User: The target is a bacterial glutaredoxin.

Target sequence: MNSKKNIKIYTTNACGYCKKAKALLNLYDVSYQELIIKNDKDRDYMADLSGGKRTVPQIFIDNLNVGGYDDIYALHKDGKLKNLLI

Starting nanobody sequence: EVQLVESGGGLVQPGGSLRLSCAASGGSSSLTLVGWFRQAPGKEREFVAAINTRLNNRAYADSVKGRFTISADNSKNTAYLQMNSLKPEDTAVYYCAKLGFSSSADWGQGTLVTVSS

Predicted complex (target, then binder):
Amino acid sequence: MNSKKNIKIYTTNACGYCKKAKALLNLYDVSYQELIIKNDKDRDYMADLSGGKRTVPQIFIDNLNVGGYDDIYALHKDGKLKNLLI
Amino acid sequence: EVQLVESGGGLVQPGGSLRLSCAASGGSSSLTLVGWFRQAPGKEREFVAAINTRLNNRAYADSVKGRFTISADNSKNTAYLQMNSLKPEDTAVYYCAKLGFSSSADWGQGTLVTVSS
């Protein structure tokens, strides 16, 4: 059994940064759960988990909030994202 | 320009404990998202633990769950890694790093942990 992280990403439909974030996760060939924000209740729930941040995407690794696209892109550029995902 | 400095490494016997520190210096003192990584000789650097200090949520590598605890003291801008029940497999240079948007490509010097009889 491969030991894989539990990765979640909160998104909305037609979200450019969400598409970029998913593409970056796919580059590392990791599985993730996409949680689509459909209404204000969903967004409020995401914000509670994200320290009040209401923007998408929001990315979680084993329930640790690592932030949005800019955050994982910086980790990718700095060579740290692979270590967190795998 | 924030510098993170690792300390607290040393030589311990199997089953022993060590506490590593990760102290921020320089102009910015915010440690919102901090991680510990380690690299054993001849192996790739691997993730050990991370903490989001605003949310107080944490993640651990499977190999250290139940033995290692990450924590932070925001008043001192310092994160800690409490390592209990140490095994020879934990021997490595341990690095801390800021994660997320404010991360840096550079690693510090790290702190060496040697677990040996």
């Amino acid at each position: 059994m491969n030991s894989k992280k539990n990765i979640k990403i909160y998104t909305t439909n037609a979200c450019g940064y969400c598409k970029k974030a998913k593409a970056l996760l796919n580059l590392y060939d990791v599985s993730y759960q996409e949680l689509i924000i459909k209404n204000d209740k969903d967004r409020d729930y995401m914000a509670d988990l994200s320290g009040g941040k209401r923007t998408v995407p929001q990315i979680f690794i084993d329930n640790l909030n690592v932030g949005g696209y800019d955050d994982i892109y910086a980790l990718h550029k700095d060579g740290k994202l692979k270590n967190l995902l795998i | 320009e924030v510098q993170l400095v690792e300390s607290g490494g040393g030589l311990v016997q199997p089953g022993g404990s060590l506490r590593l520190s990760c102290a921020a210096s320089g102009g910015s003192s915010s440690l919102t998202l901090v991680g510990w990584f380690r690299q054993a000789p001849g192996k790739e650097r691997e993730f050990v633990a991370a903490i989001n200090t605003r949310l107080n949520n944490r993640a651990y590598a499977d190999s250290v769950k139940g033995r290692f605890t990450i924590s932070a003291d925001n008043s001192k801008n310092t994160a800690y890694l409490q390592m209990n029940s140490l095994k020879p497999e934990d021997t490595a240079v341990y690095y801390c790093a800021k994660l997320g948007f404010s991360s840096s490509a550079d690693w510090g010097q790290g702190t060496l942990v040697t677990v040996s009889s």

Expert: Every structure and outcome here comes from computational prediction, with nothing measured in an assay.

User: The first round makes L55->Q and R58->S in the binder's CDR2. L55 rests against target S50, G51 and N65, while R58 grazes target L64. Can this variant out-bind the starting design?

Expert: No, it is predicted to tie, so the start remains the parent sequence. Q55 keeps leucine's neighbours and adds a hydrogen bond to target N65, while S58 stays peripheral. Binder F37 and L99 gain contact with target K80, but L99 leaves target L84 and binder R54 loses its bond to target G51. These changes may cancel.

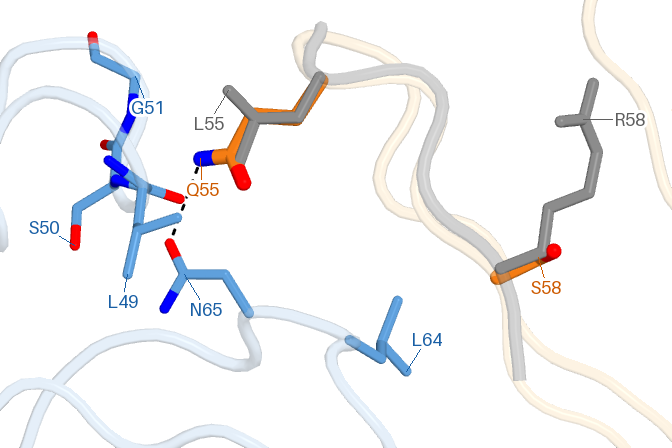
L55->Q and R58->S near target S50, G51, L64 and N65, with old side chains gray, new ones orange and target residues blue. Each close-up shows one of several predicted models, with close polar atoms joined by dashes; the description keeps to bonds found in a majority of the models.

User: Binder L33 in CDR1 touches target L64 and V66, and L99 in CDR3 touches target L75 and L84. Do L33->Y and L99->I reduce affinity?

Expert: Yes, predicted affinity drops sharply, and no reliable pose emerges. Both leucines meet hydrophobic surfaces, where a larger ring or different branching may fit poorly.

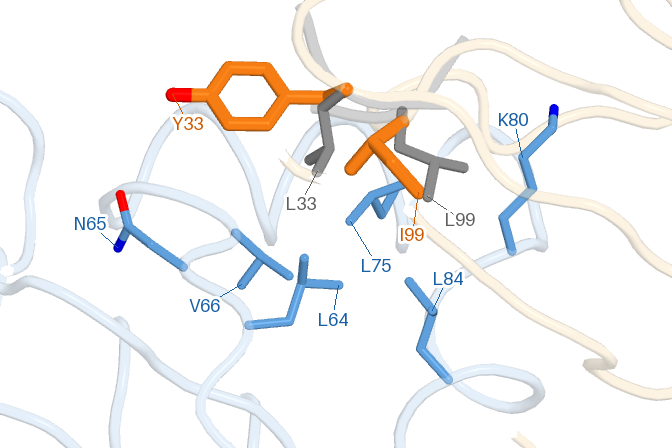
L33->Y and L99->I overlaid on the parent pose, by target L64, V66, L75 and L84.

User: Would you expect L33->V with G100->A to loosen the binder's hold? L33 lies against target L64 and V66, and G100 skims target D71, A74 and L75.

Expert: Yes, the modelled hold loosens greatly, leaving the placement uncertain. Valine may lack leucine's reach, or CDR3 may need glycine's flexibility.

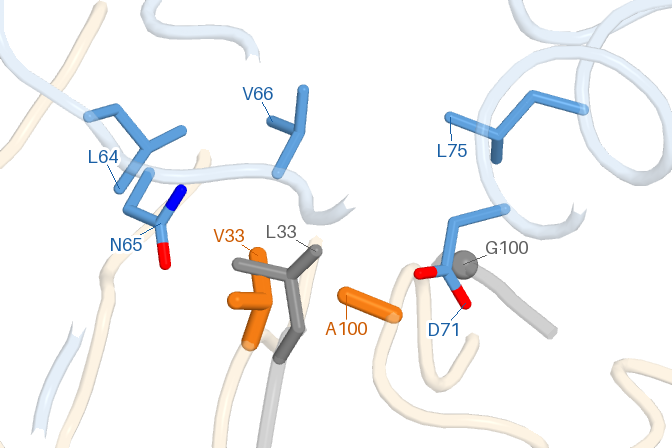
L33->V and G100->A beside target L64, V66, D71 and L75.

User: Binder A50 brushes target L64, and binder S103 hydrogen-bonds to target D78. Classify binding after A50->M and S103->Q as increased, decreased or unchanged.

Expert: Decreased, by a large predicted margin. The new contacts are unresolved, but methionine could crowd the interface, and glutamine could be too long to reproduce serine's bond.

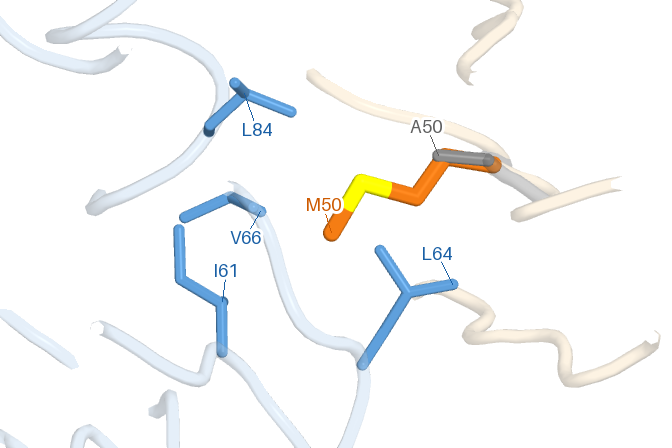
A50->M among target I61, L64, V66 and L84.

User: In CDR2, N52 and N57 hydrogen-bond to the target backbone at N65 and N63, respectively. Verdict on N52->L with N57->W?

Expert: Strongly detrimental in the prediction, with no dependable pose. Swapping small amides for hydrophobic side chains probably sacrifices their bonds to the target backbone.

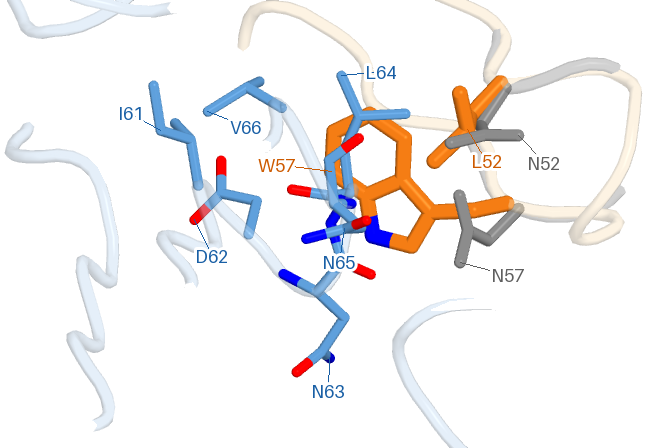
N52->L and N57->W overlaid on the parent pose, along target N63, L64 and N65.

User: Binder R54 bonds to target G51's backbone, near the like-charged target K53, and binder A59 touches target L64. Do R54->P and A59->R favour or disfavour binding?

Expert: They disfavour predicted binding, and the pose becomes uncertain. Any relief of charge repulsion may be outweighed by proline constraining CDR2, or by a long, charged arginine meeting a hydrophobic surface.

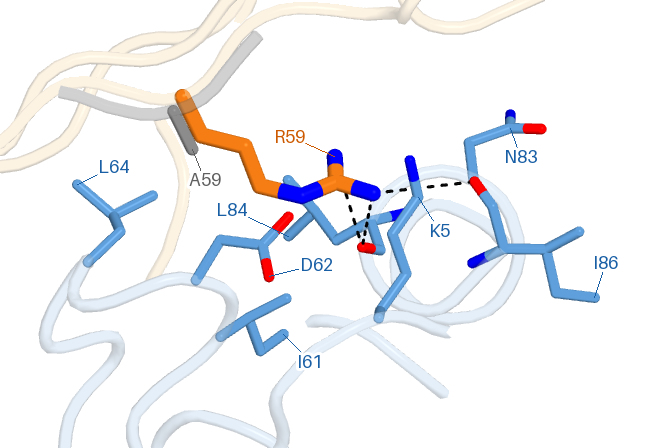
A59->R near target K5, I61, L64 and L84.

User: Next come L99->P and G100->N. L99 sits against target L75 and L84, while G100 lightly touches target D71, A74 and L75. Can this variant out-bind the parent sequence?

Expert: No, it is predicted to fall far short. No trustworthy pose results, but adding proline and removing glycine side by side could reshape CDR3.

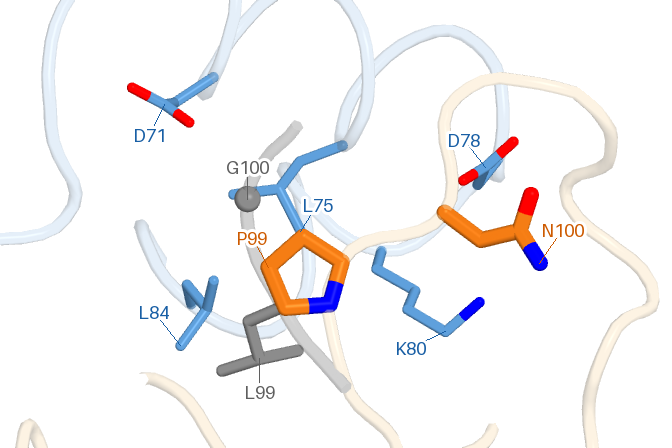
L99->P and G100->N overlaid on the parent pose, near target D71, L75 and L84.

User: Binder N57 bonds to target N63's backbone, and binder F101 bonds through its own backbone to target D71. Do N57->Q and F101->K reduce affinity?

Expert: No, they raise predicted affinity, and this variant becomes the parent sequence. Q57 hydrogen-bonds to the target backbone at L49 and N65 and leans on target L64. K101 keeps the backbone bond and lies against target D70 and D71, while binder R54 loses its bond to target G51. Glutamine's extra reach and lysine's positive charge beside acidic residues are both plausible contributors.

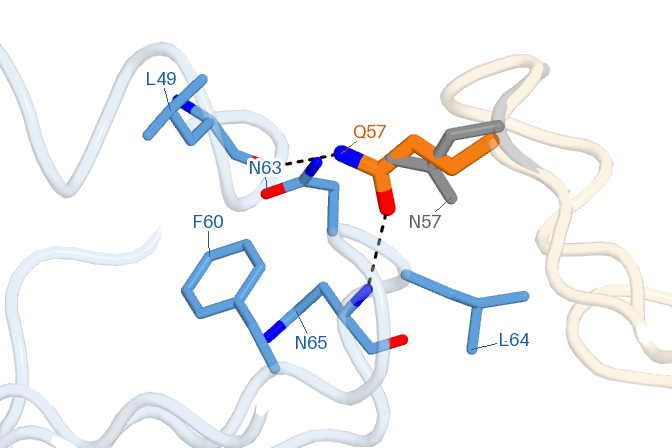
N57->Q beside target L49, N63, L64 and N65.

User: Binder L55 now contacts target S50 and G51, and binder S104 makes backbone bonds to target D78 and K80. Would you expect L55->F with S104->P to loosen the hold?

Expert: Yes, the computed hold is much looser, without a settled pose. Proline lacks a backbone NH and could disrupt CDR3's bonding, while phenylalanine may be too bulky for its site.

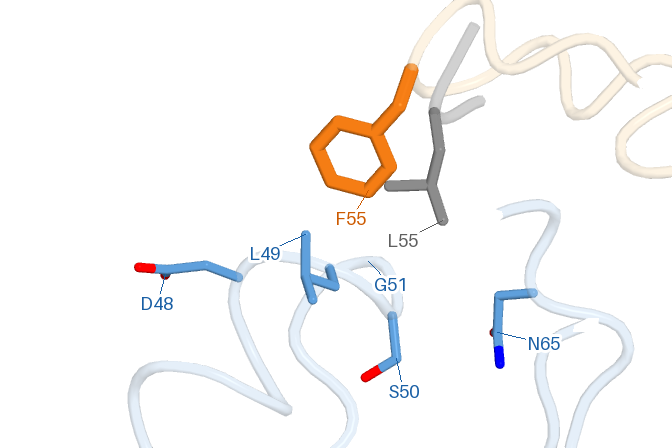
L55->F near target L49, S50, G51 and N65.

User: Binder R54 currently has no stable partner, while Q57 bonds to target L49 and N65 and touches target L64. How would you classify binding after R54->K and Q57->R?

Expert: Greatly decreased, according to the prediction. K54 also lacks a steady partner, and R57 only grazes target N63 and L64. Losing glutamine's bonds to the target backbone is the likelier cause, though neither mutation is tested alone.

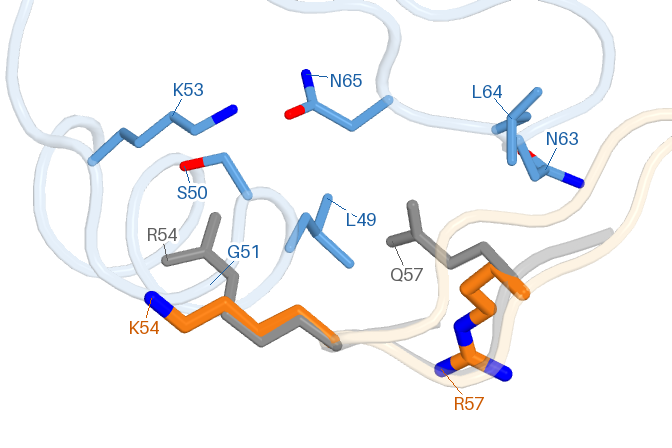
R54->K and Q57->R with target L49, K53, N63, L64 and N65.

User: Verdict on Q57->I with A97->Y? Q57 engages target L49, L64 and N65, and A97 rests against target K80.

Expert: Heavily detrimental to predicted binding, with the arrangement unresolved. Isoleucine's side chain cannot make glutamine's hydrogen bonds, and tyrosine may not fit in alanine's space.

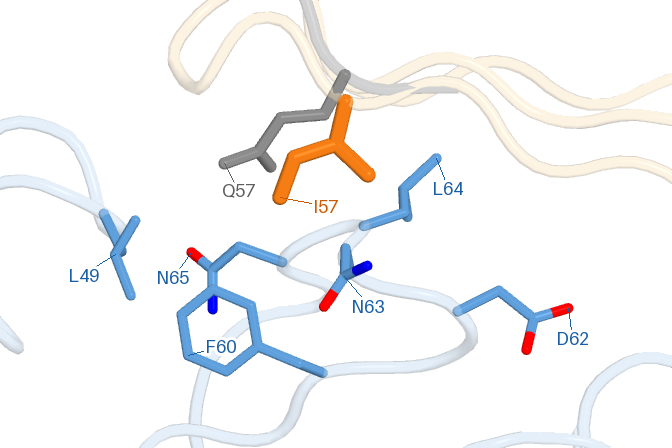
Q57->I overlaid on the parent pose, beside target L49, L64 and N65.

User: Binder A59 meets target L64, and binder L99 meets target L75 and L84. Comment on whether A59->V with L99->Y favours binding.

Expert: The pair strongly disfavours modelled binding and gives no reliable placement. Both mutations enlarge side chains at hydrophobic contacts that may already be snug.

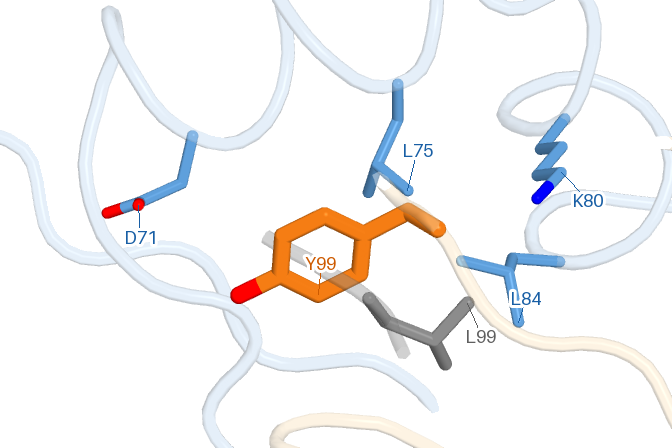
L99->Y among target D71, L75, K80 and L84.

User: L33->W and L99->E replace the leucines facing target L64 and V66, and target L75 and L84, respectively. Can this variant out-bind the parent sequence?

Expert: No, its predicted binding falls far short, and its contacts are uncertain. Burying glutamate's charge among leucines is probably costly, and tryptophan may overfill its site.

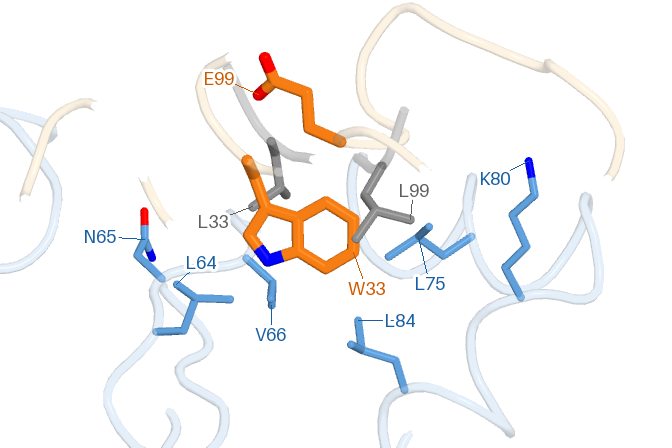
L33->W and L99->E near target L64, V66, L75 and L84.

User: Do L33->F and K101->R reduce affinity? L33 touches target L64 and V66, while K101 lies along target D70 and D71, with a backbone bond to the latter.

Expert: Yes, they greatly reduce predicted affinity. F33 keeps the same partners. R101 retains the backbone bond and gains a salt bridge to target D71, but loses lysine's packing. The contacts don't readily explain so large a drop, though they show that a new salt bridge guarantees no gain.

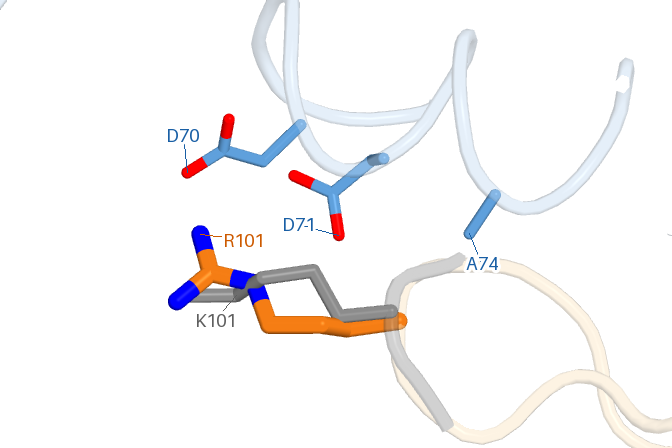
K101->R beside target D70, D71 and A74.

User: Would you expect L55->I with S104->T to loosen the hold? L55 touches target S50 and G51, and S104 makes backbone bonds to target D78 and K80.

Expert: No, the predicted hold tightens, making this the parent sequence. I55 rests on target S50, and T104 preserves the backbone bonds. Binder R54 now bonds to the target backbone at S50 and G51, while binder F47 leaves target K5. Both new side chains branch near the backbone, which might steady their loops.

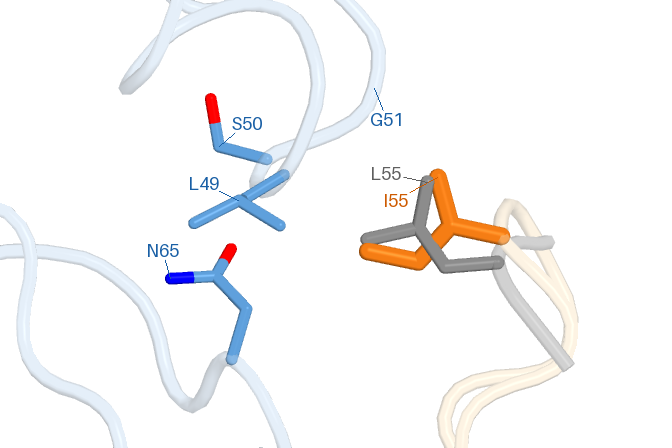
L55->I near target L49, S50, G51 and N65.

User: Binder L99 contacts target L75 and L84, and G100 just reaches target D71, A74 and L75. Classify binding after L99->I and G100->V.

Expert: Decreased, and steeply so in the prediction, with no clear pose. Adjacent branched residues may block a backbone shape that leucine and glycine allow.

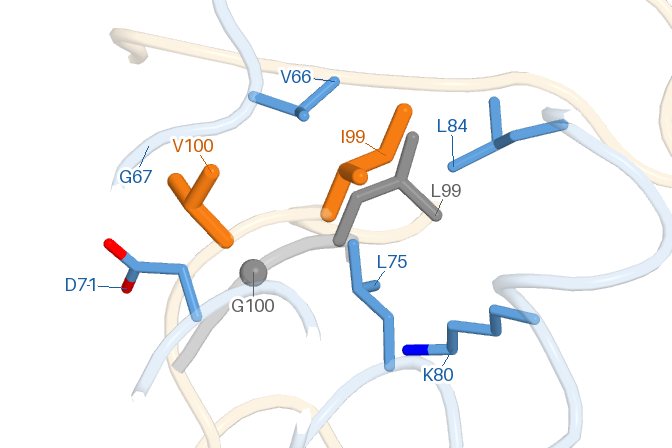
L99->I and G100->V by target D71, L75, K80 and L84.

User: Binder I51 only brushes target L64, as binder G100 does target D71, A74 and L75. Verdict on I51->L with G100->P?

Expert: Severely detrimental as modelled, with the binder's position in doubt. Proline's ring may distort CDR3. Every variant replacing G100 has fared much worse, which suggests a structural role, though each carries another mutation.

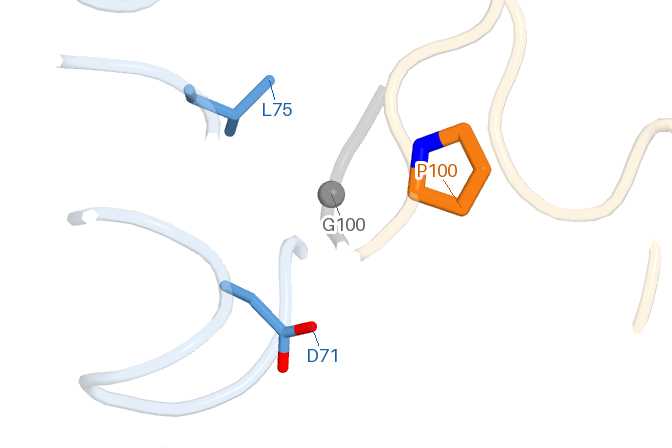
G100->P beside target D71 and L75.

User: Binder K98 grazes target K80, and binder T104 makes backbone bonds to target D78 and K80. Do K98->G and T104->K favour or disfavour binding?

Expert: They do neither in the prediction, so the parent sequence stays. G98 remains marginal, and K104 keeps only the bond to target K80. Binder A105 gains a backbone bond to that lysine, while binder K101 and S103 lose their bonds to target D71 and D78. The loop seems to tolerate some rearranged bonding.

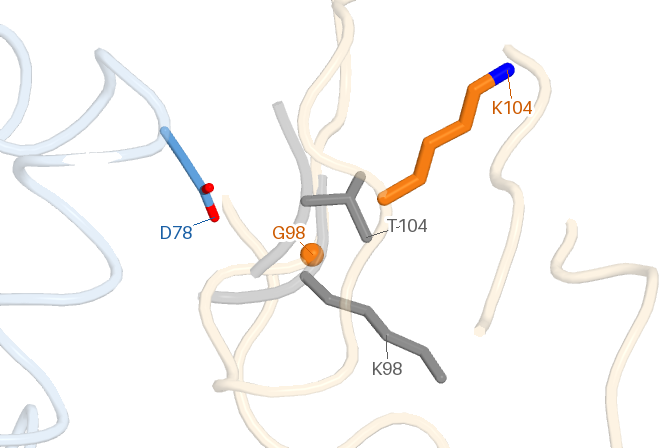
K98->G and T104->K with target D78.

User: Binder I55 rests on target S50, and binder A105 on target D78. Can a variant with I55->A and A105->G out-bind the parent sequence?

Expert: Yes, it is predicted to, and both mutations are kept. A55 only skims target L49, S50 and G51, while G105 makes a backbone bond to target K80. Binder R54 loses its bond to target S50, but also its close like-charge approach to target K53. Glycine's flexibility or eased repulsion may outweigh the lost packing.

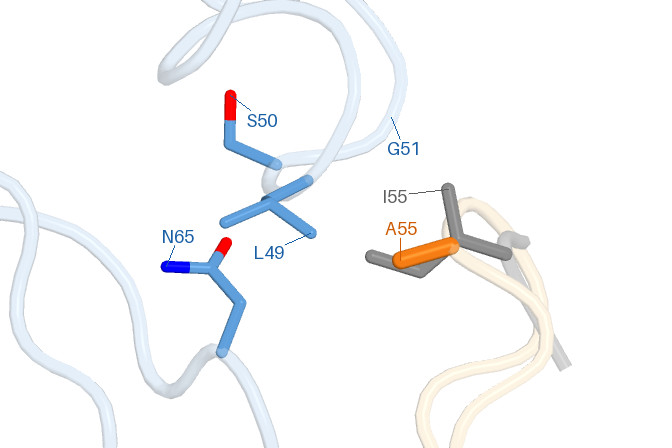
I55->A near target L49, S50, G51 and N65.

User: Which design is best overall, and what does this target want from a binder?

Expert: The best carries L55->A, N57->Q, F101->K, S104->T and A105->G. Its predicted binding is far better than the start's, and its interface is confidently modelled.

Final sequence: EVQLVESGGGLVQPGGSLRLSCAASGGSSSLTLVGWFRQAPGKEREFVAAINTRANQRAYADSVKGRFTISADNSKNTAYLQMNSLKPEDTAVYYCAKLGKSSTGDWGQGTLVTVSS

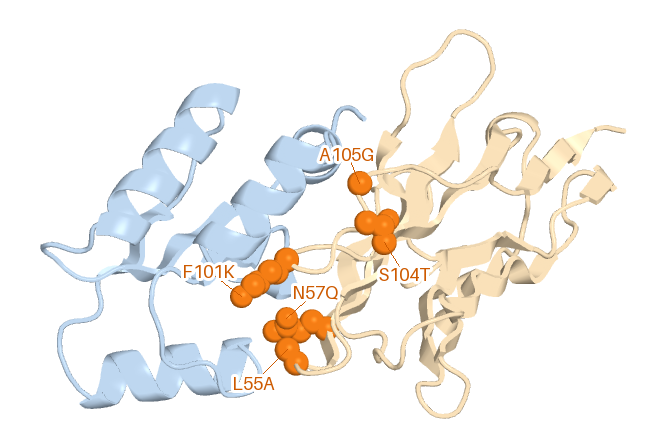
The final complex, with the target pale blue, the binder pale orange and side chains that differ from the start as orange spheres.

The predictions favour a closely fitted hydrophobic centre: binder L33 against target L64 and V66, binder L99 against target L75 and L84, and small alanines at binder positions 59 and 97 against target L64 and K80. The framework contributes too, with F37 and F47 on target N83 and L84, and W107 on target K80.

Around that centre, they favour amides at binder N52 and Q57 that reach the target backbone at N65 and, for Q57, L49. In CDR3 they favour K101 beside the acidic target D70 and D71, S103 bonding to target D78, and glycines at 100 and 105, the latter bonding to target K80. Binder positions 55 and 104 accept some variety, and 55 needs no large side chain.

Because mutations come in pairs, individual preferences remain inferences. The predictions argue against replacing binder L33, L99 or G100, enlarging the alanines at 50, 59 and 97, putting hydrophobic residues or arginine at 57, and introducing proline into the contacting loops.